Client: The target is a DinB-like domain-containing protein from Pedobacter, and the site spans several helices and the loops beside them.

Target sequence: MKTETLNKVTETTNELLKVVSALSEEQINKIPFEGSWTAGQVTDHISQSFDGVIKIVNDKAVPTERQPDKKIELIKSIFLDFTTKMSSPEFVLPAQPPHKKETLVDELKSLTKQMTDAINKQELSFIYTDFEIPGFGKFTRLEWINFLIYHMQRHTHQLKNIQQLV

Starting minibinder, 77 residues: MESIEDEILDLLMFLALQGKKNPEIFKKVREKLKKEGILPSENPEDAIKYVLLFIEKLAKNEPDFWEELEKIFSKKR

Predicted structure:
Amino acid sequence: MKTETLNKVTETTNELLKVVSALSEEQINKIPFEGSWTAGQVTDHISQSFDGVIKIVNDKAVPTERQPDKKIELIKSIFLDFTTKMSSPEFVLPAQPPHKKETLVDELKSLTKQMTDAINKQELSFIYTDFEIPGFGKFTRLEWINFLIYHMQRHTHQLKNIQQLV
Amino acid sequence: MESIEDEILDLLMFLALQGKKNPEIFKKVREKLKKEGILPSENPEDAIKYVLLFIEKLAKNEPDFWEELEKIFSKKR
Repeated sequence: MKTETLNKVTETTNELLKVVSALSEEQINKIPFEGSWTAGQVTDHISQSFDGVIKIVNDKAVPTERQPDKKIELIKSIFLDFTTKMSSPEFVLPAQPPHKKETLVDELKSLTKQMTDAINKQELSFIYTDFEIPGFGKFTRLEWINFLIYHMQRHTHQLKNIQQLV
Repeated sequence: MESIEDEILDLLMFLALQGKKNPEIFKKVREKLKKEGILPSENPEDAIKYVLLFIEKLAKNEPDFWEELEKIFSKKR
């Protein structure tokens, strides 16, 4: 459980860092097409999400008798099916100041260490009870970490597409 | 965003983080939905419908908070 989760986080963040590091600061701040985020905005968004999940993982949780990974397949199933049945309201991030590449890279490295430390410290099978995503119920620490991993993987794919356009 | 899936995943992550920071607001909205007979489901389609109804209720009952969230999540010309 911990070793597999550590490997997934490390592999995911290494791929993300590789893409971000390959872009110049000018490319990071270039809008690739109308209505799109810049690579800097995407990377900053990932960092904010990363920090938020670290705080959840380090917060109090309790034992549960259910499988600690039970909802991961539910999350995957919803996203694969949702595109054919429902659409979310359209949202656009506010404009942000230009991003500094070195700051984005250093922040991602720091967050990766904080997450790997949290994974080593915490019981990943414990369930977090103070909050749940509306409609999805309560997640274990393992499920929160995997939700973050999916979020990062999707945005890393987005960054690779931006890389080809800037 | 390149796909609807990416937008839904971002919306879910955003709601999770905002609910963590603002638990009483989210609790009030959940209770209003519960009083209307609208409950969470482990059925995938119903879970997404619940999220959309939750957003609608949040926007109606907490419009200043919702406007702040829209600014964070949205970018406008």

How are changes judged?

Consultant: Their effects are inferred from how a structure prediction model scores the interface, so structures and outcomes alike are computed, not measured. Each variant is compared with the reference, the best design so far. All changes are in the binder.

Client: What does A47L+K76R do?

Consultant: A47 is in helix 3 and K76 in helix 4, with unknown contacts because the starting design has no reliable placement on the target. The variant ranks worse. It cannot be placed either, so no contact explains the loss.

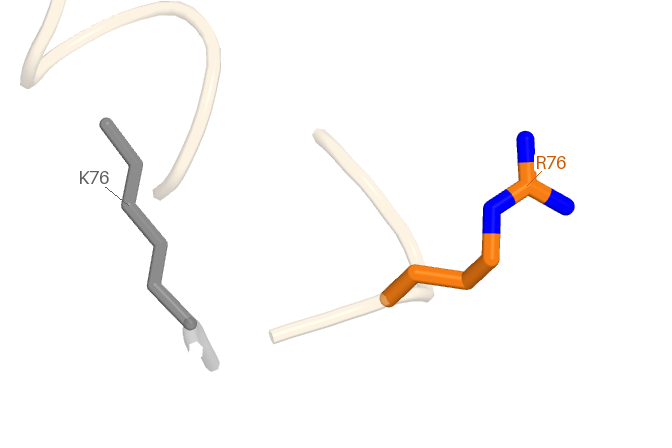
K76R, with the old side chain gray and the new one orange; target residues, blue in close-ups, are too distant to appear. These views use one predicted model apiece and draw its polar contacts as dashes; the text follows the consensus of the predictions, so the two can differ.

Client: And I8D+L9W+K75V?

Consultant: I8 and L9 lie in helix 1 and K75 in helix 4, again without known partners. This is a predicted loss. Docking stays uncertain, though a charge and a bulky ring may disturb a hydrophobic stretch of helix 1.

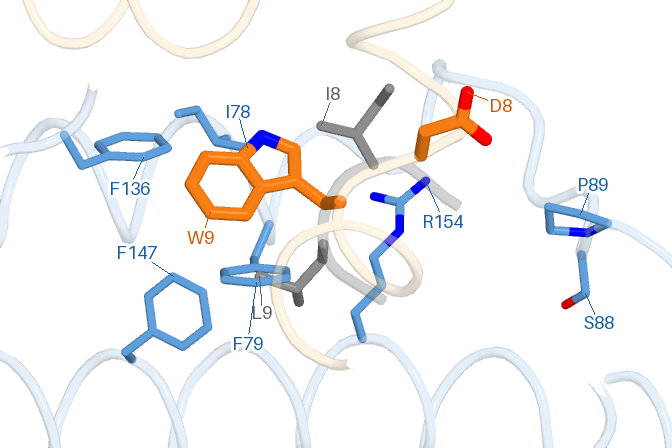
L9W and I8D, with target I78, F79, P89 and F147.

Client: What about K20Y+K76R?

Consultant: Neither lysine, in helices 1 and 4, has assignable contacts. The variant ranks far better and becomes the reference. It now docks in a defined way: binder Y20 rests against target I56, D59 and F131 and hydrogen-bonds to D59. Tyrosine plausibly suits this mixed patch, offering a ring to the hydrophobic residues and a hydroxyl to the acid. Binder R76 only grazes the target, but neither change is tested alone.

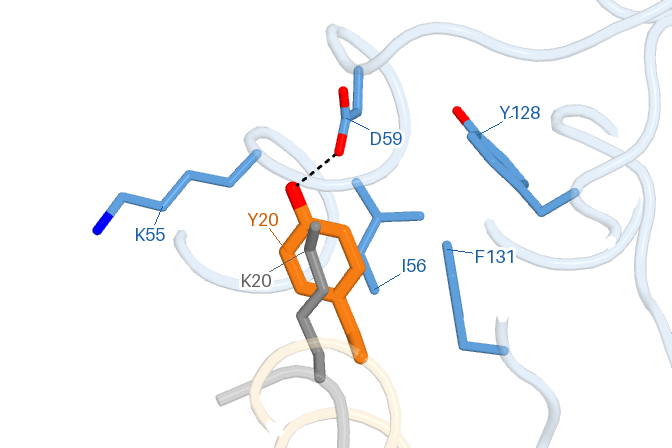
K20Y, with target I56, D59, Y128 and F131.

Client: How does M13L+A16G fare?

Consultant: In helix 1, M13 contacts target S49, V53, F147, L148 and H151, while A16 meets target I133 and W144. The ranking is about level, so the reference stays. L13 retains F147 and H151, and G16 makes only faint contact. New packing elsewhere, including binder L9 on target F147, may compensate.

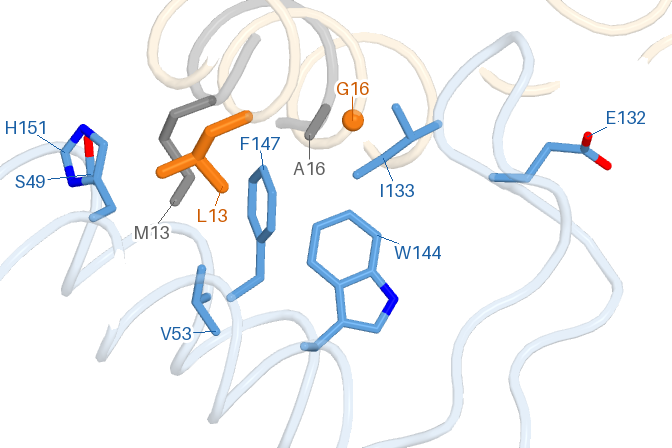
M13L and A16G, with target I133, W144, F147 and H151.

Client: And M13Y+L52W?

Consultant: Binder M13 occupies that largely hydrophobic patch, and L52 in helix 3 brushes target M86. Predicted affinity is far lower. The defined docking is lost, perhaps through burying a hydroxyl or crowding by tryptophan.

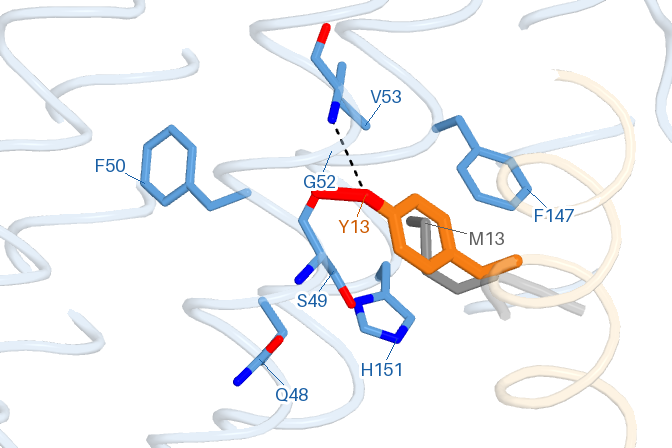
M13Y, with target S49, V53, F147 and H151.

Client: What happens with M1G+E5Y+N22H?

Consultant: Loop residues M1 and N22 have no consistent partners, while E5 in helix 1 touches target T83 and forms a salt bridge with target R154. This variant is superior by the score, and all three changes carry forward. Y5 hydrogen-bonds to the backbone of target I78. Binder L9, A16 and P23 gain packing on target I78, F147 and F131 respectively, while L9 loses target H151 and M13 loses target L148. Helix 1 may be seated better, though no single change can claim the gain.

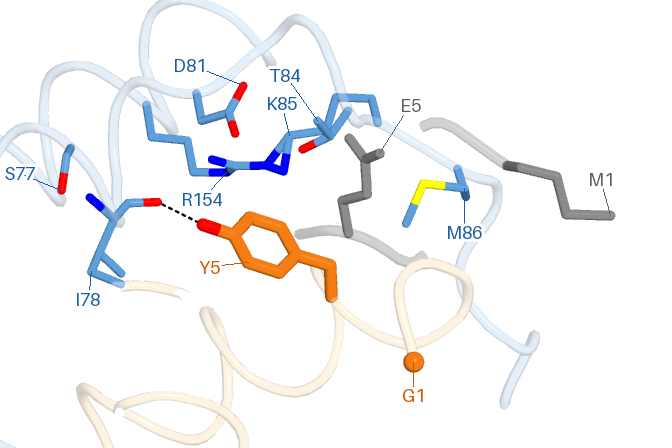
E5Y and M1G, with target I78, D81, M86 and R154.

Client: What about S3D+R30Q+R76K?

Consultant: Loop residue S3 skims target M86 and S88, R30 in helix 2 forms a salt bridge with target E132, and R76 hydrogen-bonds to target Q48. Predicted affinity hardly moves, and the reference stands. D3, Q30 and K76 hydrogen-bond to target M86, E132 and Q96 respectively, each bond involving backbone atoms. The salt bridge seems replaceable here.

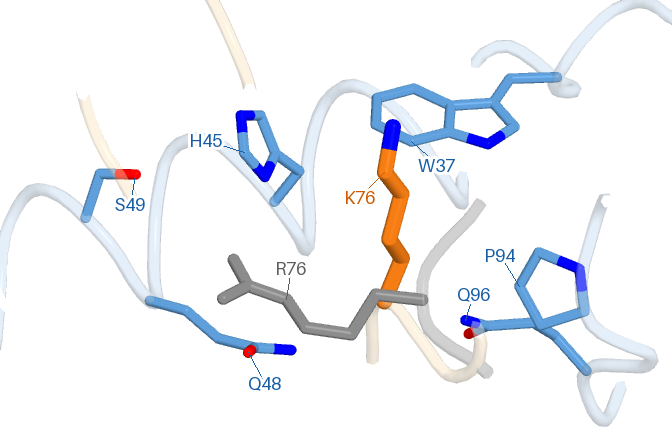
R76K, with target W37, H45, Q48 and Q96.

Client: And L52M+D64E?

Consultant: L52 in helix 3 and D64 in helix 4 make no lasting target contact in this reference. The result is about even, so neither change is kept. M52 just reaches target M86 and S87, and E64 remains unengaged. Such conservative swaps probably alter little.

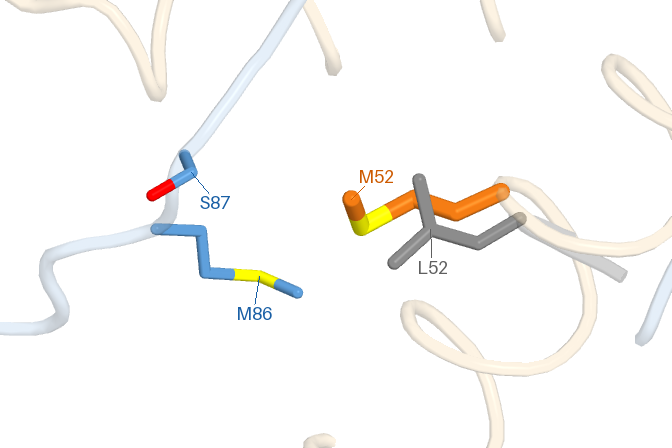
L52M, with target M86 and S87.

Client: How does R30I+L69I compare?

Consultant: Binder R30 pairs with target E132, while L69 in helix 4 has no regular partner on the target. The predicted loss is large, with no dependable docking. Isoleucine branches close to the backbone and favors helices less than either original residue, which could unsettle the fold.

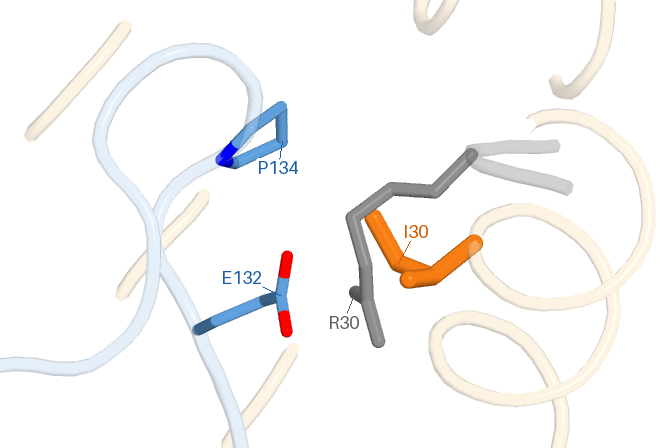
R30I, with target E132 and P134.

Client: And R30I+S41N?

Consultant: Besides R30 and its salt bridge, this replaces loop residue S41, which grazes target L74 and G135. It ranks far worse and cannot be placed reliably. Suspicion falls on the shared R30I, although it has a companion change both times.

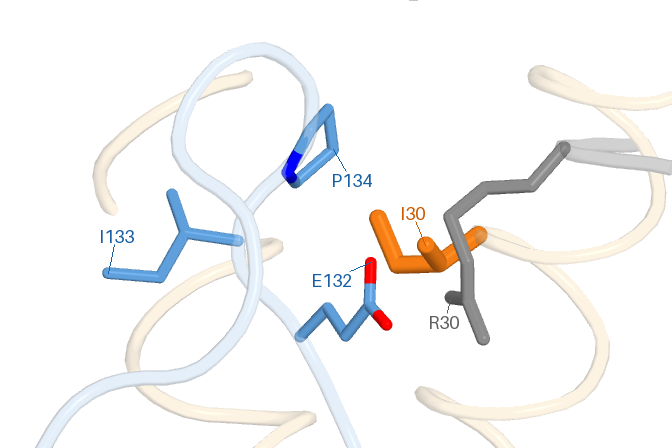
R30I, with target E132, I133 and P134.

Client: What does E2I+D10L do?

Consultant: Loop residue E2 has no stable target contact, and D10 in helix 1 lightly touches target H155. The pair is predicted to weaken binding greatly. I2 stays unengaged and L10 merely brushes target H45. These sparse contacts do not explain the size of the loss, but the target's histidines may prefer an acid to a hydrocarbon.

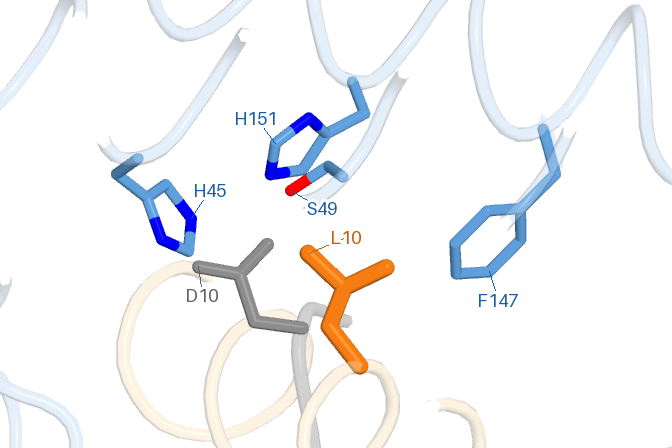
D10L, with target H45, S49, F147 and H151.

Client: What about L17Q+F26D+A47L?

Consultant: L17 in helix 1 lies against target G52, F26 in helix 2 against target P134, and A47 skims target G135 and F136. The variant is far inferior by the score, and its placement is uncertain. Two hydrophobic contacts turn polar, and leucine may be too large at position 47; any of these could contribute.

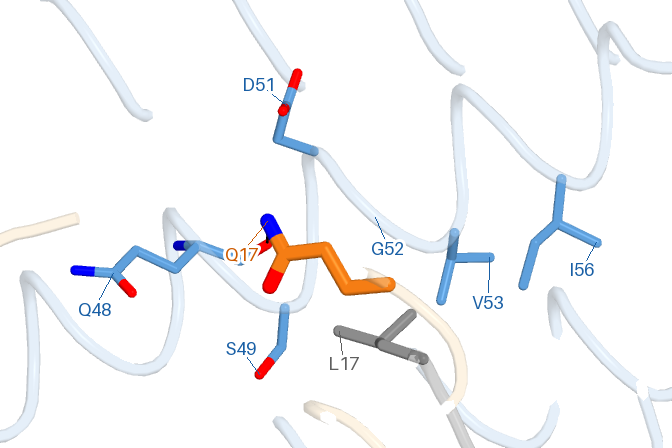
L17Q, with target S49, G52, V53 and I56.

Client: And I4A+A47T?

Consultant: Both original residues make only glancing contact, I4 in helix 1 with target P89 and A47 with target G135 and F136. This is a predicted gain, giving a new reference. A4 nestles against target M86, S87 and S88, and T47 against target I78, G135 and F136. Binder E7 gains a hydrogen bond to target S88, and binder Y5 and I8 add packing. Possibly alanine lets the target loop approach while threonine fills a small gap.

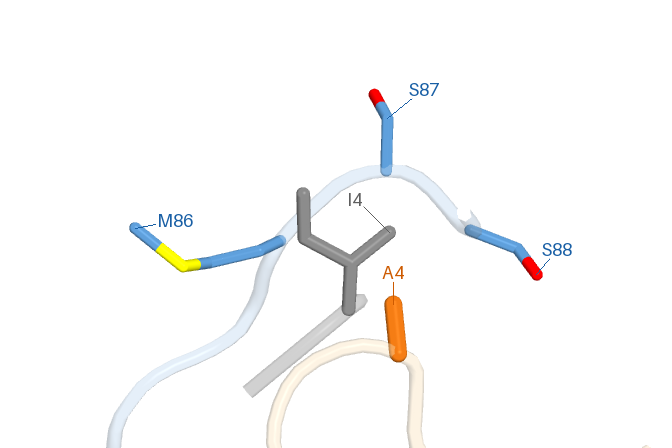
I4A, with target M86, S87 and S88.

Client: How does F14L+R30F+K71E fare?

Consultant: F14 in helix 1 and K71 in helix 4 lack persistent target contacts, while R30 still pairs with target E132. The ranking is essentially unchanged, as is the reference. F30 lies against target E132 and P134, so ring packing may substitute for the salt bridge.

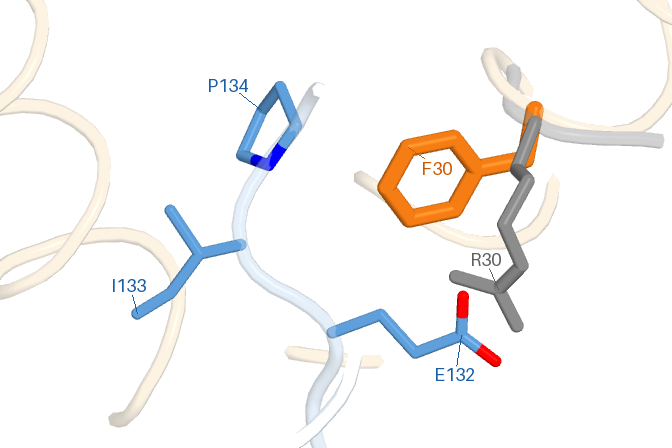
R30F, with target E132, I133 and P134.

Client: And P23A+R30F+E45K?

Consultant: P23 in helix 2 rests on target F131, R30 has its salt bridge, and E45 in helix 3 has no steady target partner. This ranks far worse. A23 only grazes target D130, F30 meets target P134, and binder L17, Y20 and I48 lose packing on target V53, F131 and M86 respectively. Since R30F is tolerated in another combination, losing the rigid proline or reversing the charge at position 45 seems the likelier cause.

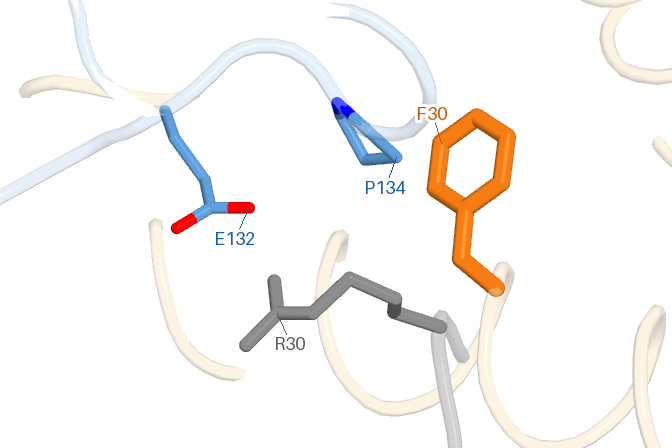
R30F, with target E132 and P134.

Client: What happens with P23V+P44I?

Consultant: Binder P23 contacts target F131, and P44 in helix 3 contacts target L74 and S77. Predicted affinity is much lower, and no clear docking remains. The prolines may shape the starts of their helices as well as touching the target, a role branched side chains would fill poorly.

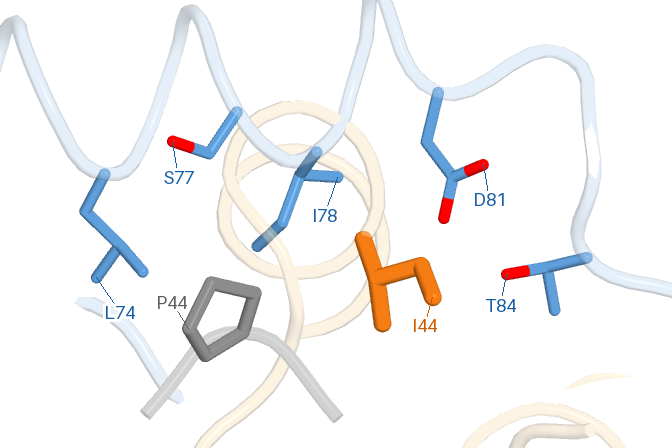
P44I, with target L74, S77 and I78.

Client: What about M13F+E70K?

Consultant: Binder M13 now touches target S49, F147 and H151, and E70 in helix 4 brushes target F91. The variant ranks about the same and is not adopted. F13 adds target V53 and L148, while K70 has no consistent contact. Lost hydrogen bonds, from binder E7 to target S88 and binder D10 to target H151, may offset the extra packing.

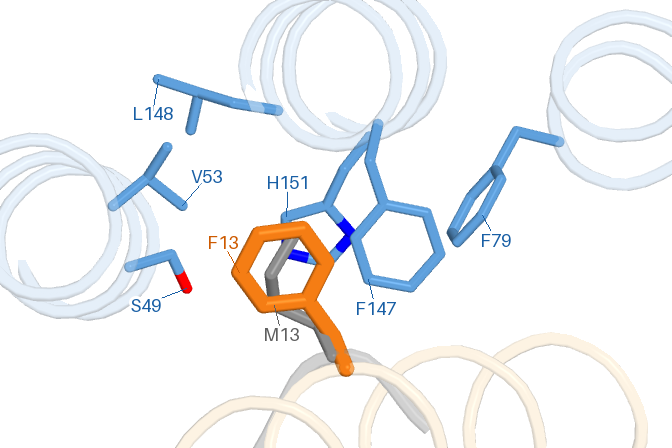
M13F, with target S49, V53, F147, L148 and H151.

Client: Which design is best overall?

Consultant: The one carrying M1G+I4A+E5Y+K20Y+N22H+A47T+K76R. It ranks far better than the start, and its interface is predicted with confidence.

Final sequence: GESAYDEILDLLMFLALQGYKHPEIFKKVREKLKKEGILPSENPEDTIKYVLLFIEKLAKNEPDFWEELEKIFSKRR

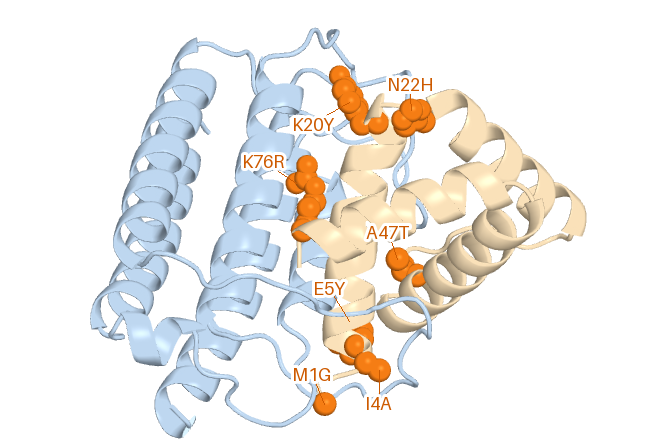
The final complex, with the target pale blue, the binder pale orange and side chains that differ from the start as orange spheres.

Client: So what does this target want from a binder?

Consultant: The predictions favor a helix 1 with a hydrophobic middle: binder L9, L12, M13, A16 and L17 cover target I78, F79, F147, W144 and V53. Position 13 tolerates leucine or phenylalanine in the combinations tried. Tyrosines near either end combine packing with hydrogen bonds, Y5 to the backbone of target I78 and Y20 to target D59. Acids supply polar contacts, with binder D6 meeting target R154, E7 meeting target S88, and D10 meeting target H45, H151 and H155.

Around that helix, the predictions favor small residues at binder positions 4 and 47, prolines at 23 and 44, and aromatic F26, Y50 and F54 against target P134. Position 30 can hold arginine, glutamine or, in one of two settings, phenylalanine beside target E132.

Predicted losses accompany isoleucine at 30, leucine at 10 or 47, tyrosine at 13, polar residues at 8, 17 or 26, and replacement of either proline. Each comes bundled with other changes, so these are choices to avoid on suspicion, not individually established causes.